Scientist: What surface does this minibinder cover? The target is a DUF4219 domain-containing protein from flowering plants (Mesangiospermae), possibly just one domain of it.

Target sequence: MGSNGNAMGTAQPLIPIFKGEGYAFWSIRMKTLLRSQDLWDLVEQGYADPDDEGKLRENRKKDSKALVIIQQAVHDSVFSRIAAAATSKQAWLIFCKRSSKAIQGSSW

Starting binder, 87 residues: NGPLTPEQFREGLEQIALYRRILRNYRRSIARLAEELEAQIAAGDGAESLRDQALSAYLLQAAIQSYRDAKRAKRDFTAEVARRAAM

Colleague: Two binder helices lie across a mostly helical surface. The target offers a basic stretch at R57, R60, K61 and K65, hydrophobic side chains at V68 and I69, and another nonpolar patch around F79, A83 and A84. Every structure here, and every rise, fall or tie in affinity, is computed rather than measured.

Scientist: With the start as our working design, what do L33H and D52A do in the first round?

Colleague: Predicted affinity falls. L33, on binder helix 1, rested against the target's K65 and V68, while D52, on helix 2, only grazed its Q37. The variant cannot be placed reliably, but polar histidine may suit that nonpolar contact poorly.

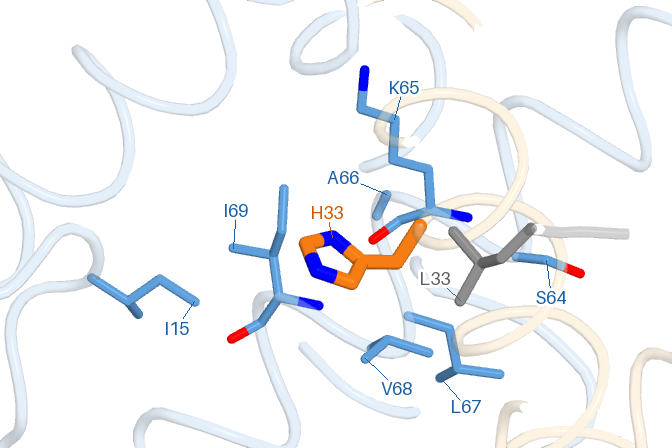
L33H overlaid on the earlier pose near target K65 and V68, with the old side chain gray, the new one orange and target residues blue. Only one of the repeated predictions is pictured each time, with dashes for its possible hydrogen bonds; some don't hold up in repeat predictions, and the text doesn't count them.

Scientist: What about S29M with A54S?

Colleague: Predicted affinity holds about level, so neither is kept. On helix 1, methionine lies against target S64, L67 and V68, a patch serine hardly reached, while binder position 54 stays out of contact. Extra contact need not bring a gain.

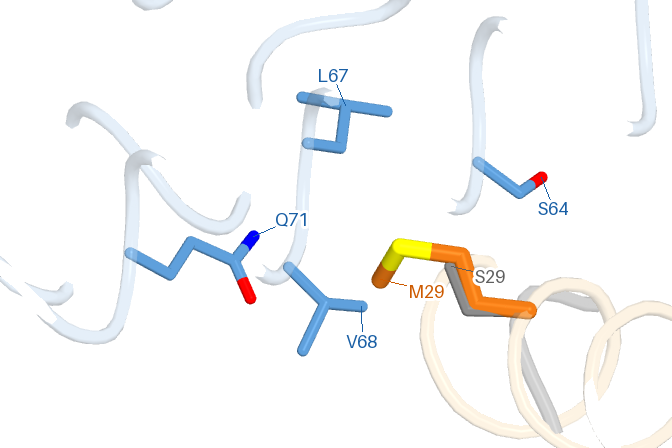
S29M beside target S64, L67 and V68.

Scientist: And Y58H with A62E?

Colleague: They lower predicted affinity. On helix 2, Y58 met the target's I15 and A62 its Q72. No dependable pose emerges; shrinking the ring or crowding a charge into alanine's place could be responsible.

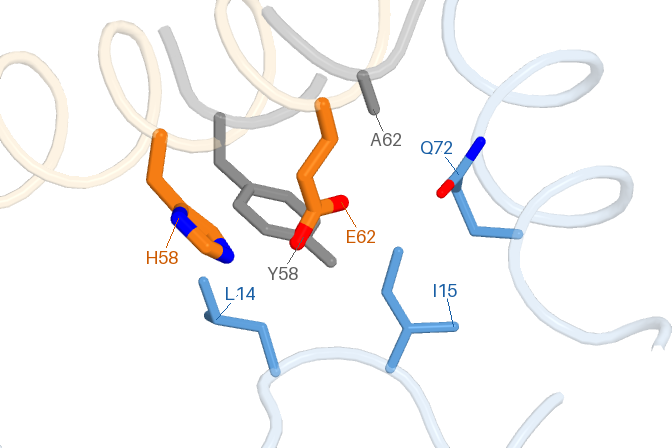
Y58H and A62E overlaid on the earlier pose, near target I15 and Q72.

Scientist: How do E36P and L59E fare?

Colleague: Predicted affinity falls, and the binding pose is uncertain. L59, on helix 2, sat against target K65, V68 and I69, where a carboxylate is probably costly to bury. Binder E36 only brushed the target, but proline could distort helix 1.

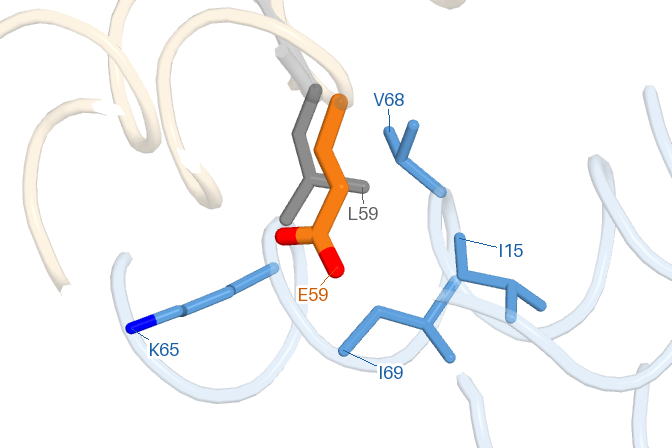
L59E overlaid on the earlier pose, near target K65, V68 and I69.

Scientist: What happens with E35R and A62V?

Colleague: Predicted affinity drops. E35, on helix 1, formed a salt bridge with target R57, which arginine would be expected to repel. Valine is bulkier than alanine beside target Q72 and less comfortable in a helix. Without a trustworthy pose, both explanations are tentative.

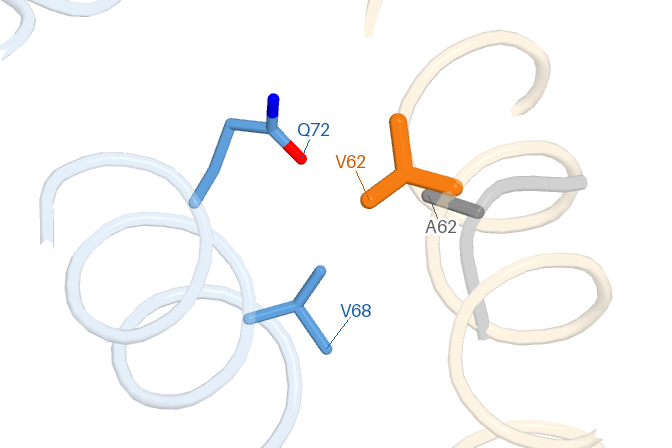
A62V beside target V68 and Q72.

Scientist: And D52Q with L55Y?

Colleague: There is little change in predicted affinity, so the start remains the working design. On helix 2, tyrosine keeps leucine's contacts with target Q37 and K65, reaches Q12 and P13, and makes a backbone hydrogen bond to Q12. Binder position 52 stays marginal.

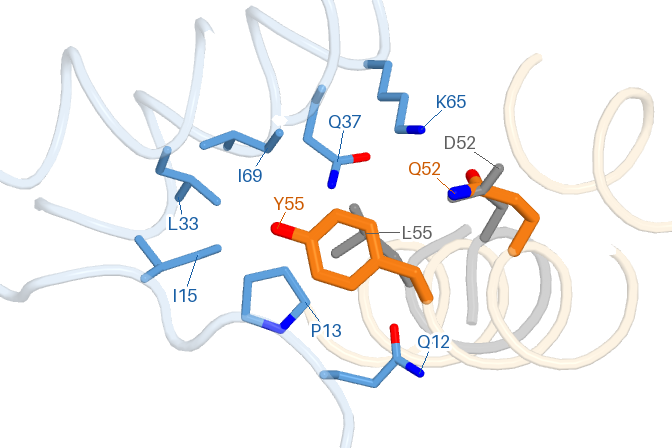
L55Y and D52Q with target Q12, P13, Q37 and K65.

Scientist: What does the round with R32N and A39D give?

Colleague: Predicted affinity rises sharply, and this becomes the working design. On helix 1, R32 held a positive charge near target R60. Asparagine removes it while keeping the hydrogen bond to target S64. Further along, aspartate forms salt bridges with target R57 and K61, where alanine had no lasting contact. Both plausibly suit this basic stretch, though their shares cannot be separated.

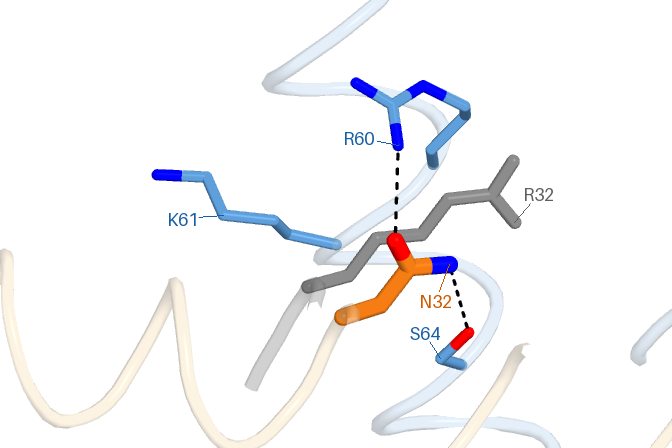
R32N beside target R60, K61 and S64.

Scientist: From there, what about R21K with L59M?

Colleague: Predicted affinity falls steeply. Methionine retains target V68 and I69 but loses K65, while lysine, on helix 1, sits more firmly against target A84 than arginine did. Binder N25 and E35 also lose packing. Flexible methionine may fill the site less well than branched leucine.

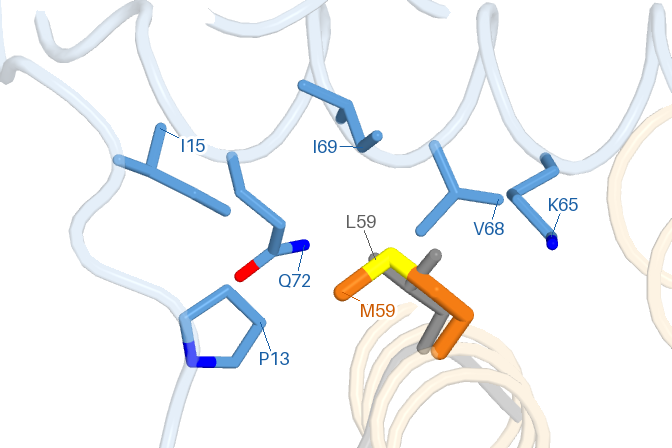
L59M among target K65, V68 and I69.

Scientist: And R21M with R51Y?

Colleague: Predicted affinity is essentially unchanged, and neither is carried forward. Methionine skims target A84 as arginine did, and the tyrosine on helix 2 only just reaches target P13 and Q37.

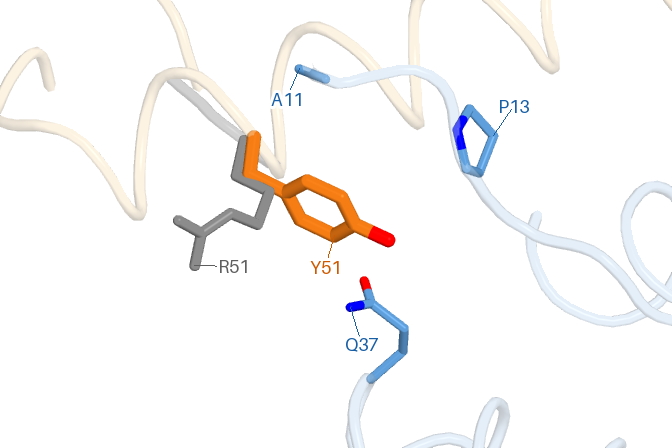
R51Y near target A11, P13 and Q37.

Scientist: What comes of R21T and E36L?

Colleague: Predicted affinity rises, and both mutations join the working design. Binder E36 had a salt bridge with target K61 but lay near the like-charged E58. Leucine instead rests against target K61 and K65, probably using the lysines' hydrocarbon stems. Threonine settles onto target A84, so either mutation could contribute.

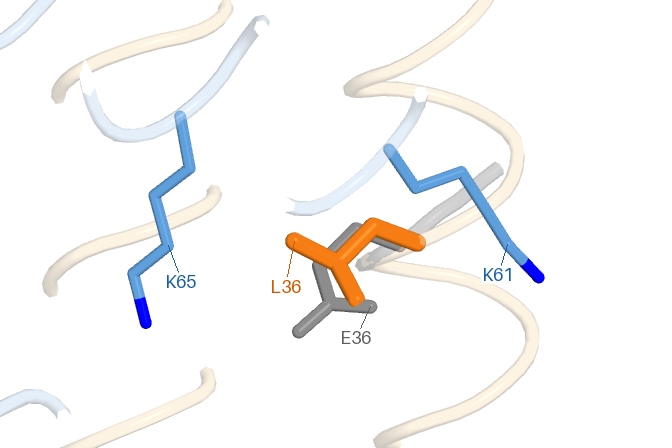
E36L beside target K61 and K65.

Scientist: How about E35Q with D39G?

Colleague: That pair lowers predicted affinity. Glycine gives up the salt bridge to target K61, and glutamine retains only a light touch on that lysine. Lost attraction and glycine's poor helix propensity may outweigh any relief from removing a charge near target E58.

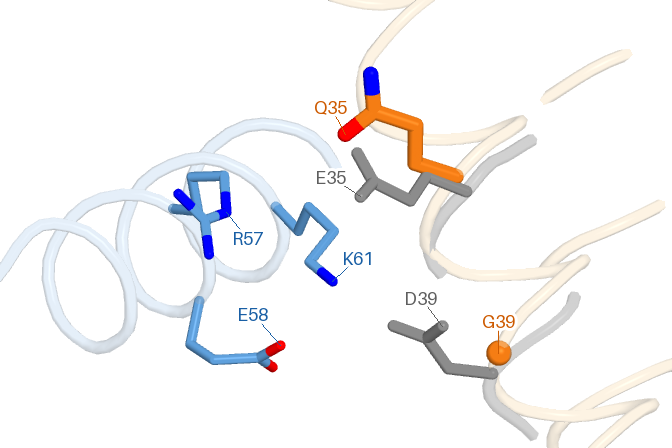
E35Q and D39G with target R57, E58 and K61.

Scientist: And L59D with D69Y?

Colleague: A large fall in predicted affinity follows, with no reliable pose. Binder D69, on helix 2, had no stable contact, so suspicion rests on putting a short, charged aspartate where leucine covered the target's V68 and I69.

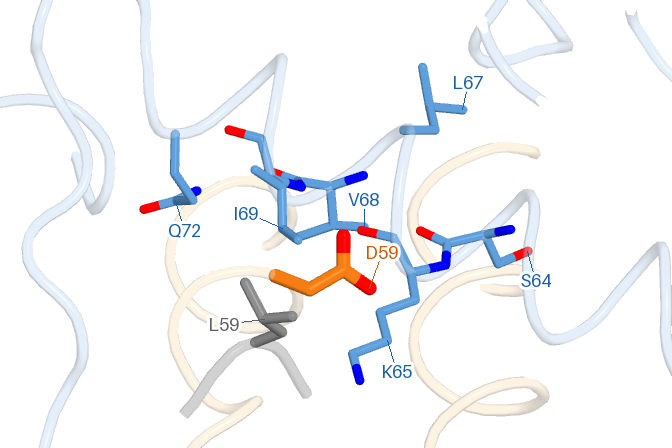
L59D overlaid on the earlier pose, near target K65, V68 and I69.

Scientist: What do N32Q and L33E do?

Colleague: Predicted affinity falls sharply, and the variant's placement is unclear. Glutamate replaces a hydrophobic contact with target K65 and V68, and the nearby lysine apparently does not rescue it. The longer glutamine might also disturb asparagine's hydrogen bond to target S64.

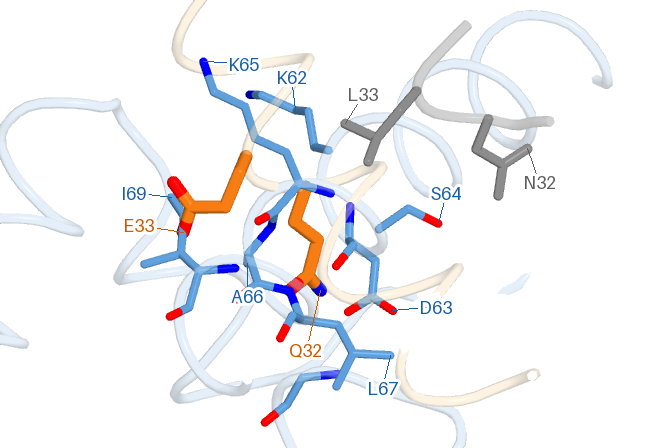
L33E and N32Q overlaid on the earlier pose, near target S64 and K65.

Scientist: And R28K with S56T?

Colleague: Predicted affinity hardly moves, so the working design stands. On helix 1, lysine loses arginine's hydrogen bond to the backbone of target A86, suggesting that bond is dispensable. On helix 2, threonine grazes target K65 just as serine did.

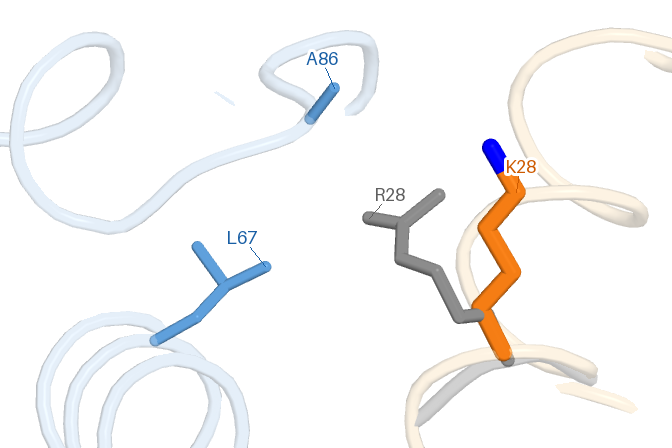
R28K near target L67 and A86.

Scientist: What about L18M with L59Y?

Colleague: Predicted affinity goes down. Methionine, on helix 1, preserves the contact with target A84. Tyrosine keeps leucine's partners and adds target P13 and I15, but binder L55 loses target K65. The ring may disrupt neighboring packing.

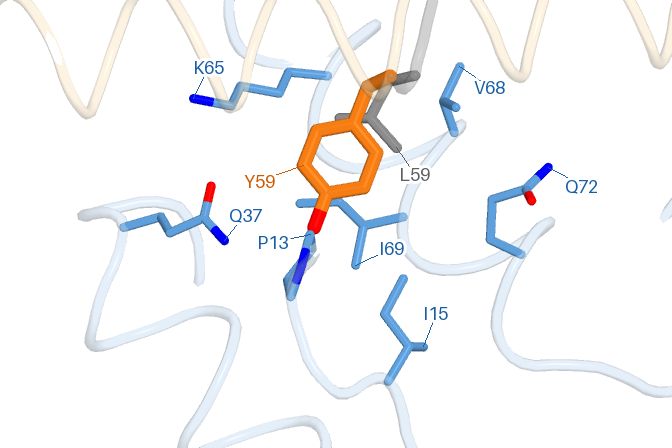
L59Y among target P13, I15, K65, V68 and I69.

Scientist: How does the round with E35W and D69I go?

Colleague: It leaves predicted affinity about the same, and neither mutation is kept. Tryptophan leans on target K61 as glutamate did, and binder position 69 still has no steady partner.

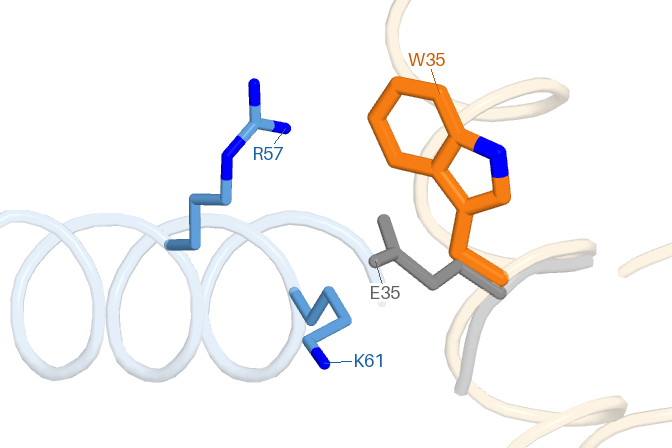
E35W beside target R57 and K61.

Scientist: And L18W with L59W?

Colleague: Predicted affinity falls a long way. Binder position 18 shifts from target A84 to S80 and A83. At 59, tryptophan adds target P13, I15 and Q72, while binder L55 again loses target K65. The large rings may fit poorly, though the contacts alone do not explain so big a loss.

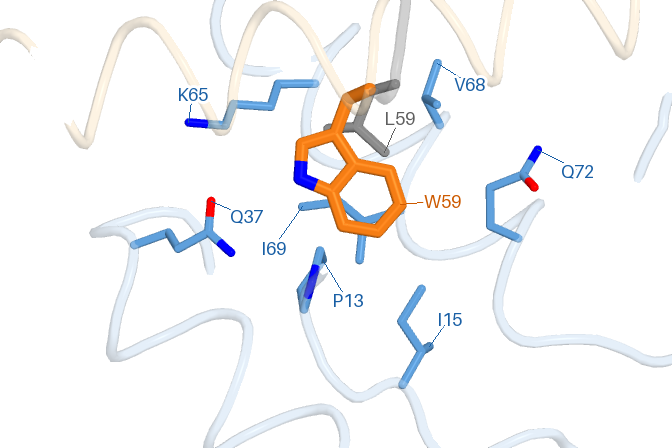
L59W among target P13, I15, K65, V68, I69 and Q72.

Scientist: What happens with A70F and A73R?

Colleague: Predicted affinity rises, and both are kept. Neither alanine, on helix 2, had a steady contact. Now phenylalanine lies against target F79, arginine forms a salt bridge with target D76, and binder Y26 gains packing against target Q71 and F79. Aromatic packing and charge pairing probably extend the interface, though neither mutation appears alone.

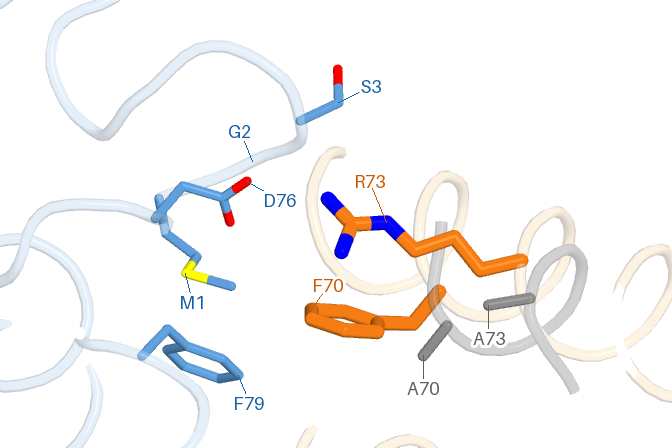
A73R and A70F with target D76 and F79.

Scientist: Which design ranks highest overall?

Colleague: The one carrying R21T, R32N, E36L, A39D, A70F and A73R. Its predicted affinity is far above the start's, and its interface is modelled with confidence.

Its sequence: NGPLTPEQFREGLEQIALYRTILRNYRRSIANLAELLEDQIAAGDGAESLRDQALSAYLLQAAIQSYRDFKRRKRDFTAEVARRAAM

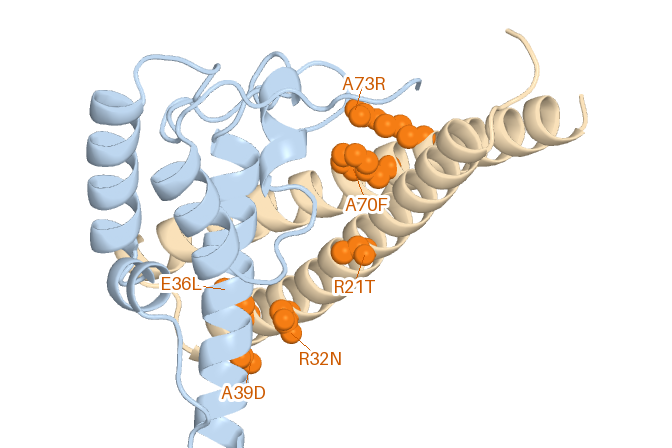
The whole final complex, with the target pale blue, the binder pale orange and side chains that differ from the start as orange spheres.

Scientist: So what does this target want from a binder?

Colleague: The predictions favor leucines at binder positions 33 and 59, over the target's K65, V68 and I69 patch. Along the basic stretch, they favor a neutral hydrogen-bonding side chain at binder 32, a hydrophobic one at 36 and an acid at 39. They also favor threonine at 21 against target A84, an aromatic ring at 70 against target F79 and a positive charge at 73 facing target D76.

They disfavor polar or charged replacements at binder 33 and 59, methionine or large rings at 59, anything tried in place of the small alanine at 62, arginine facing the basic stretch, and proline or glycine within helix 1. Because the mutations come in pairs, each single-position preference remains an inference.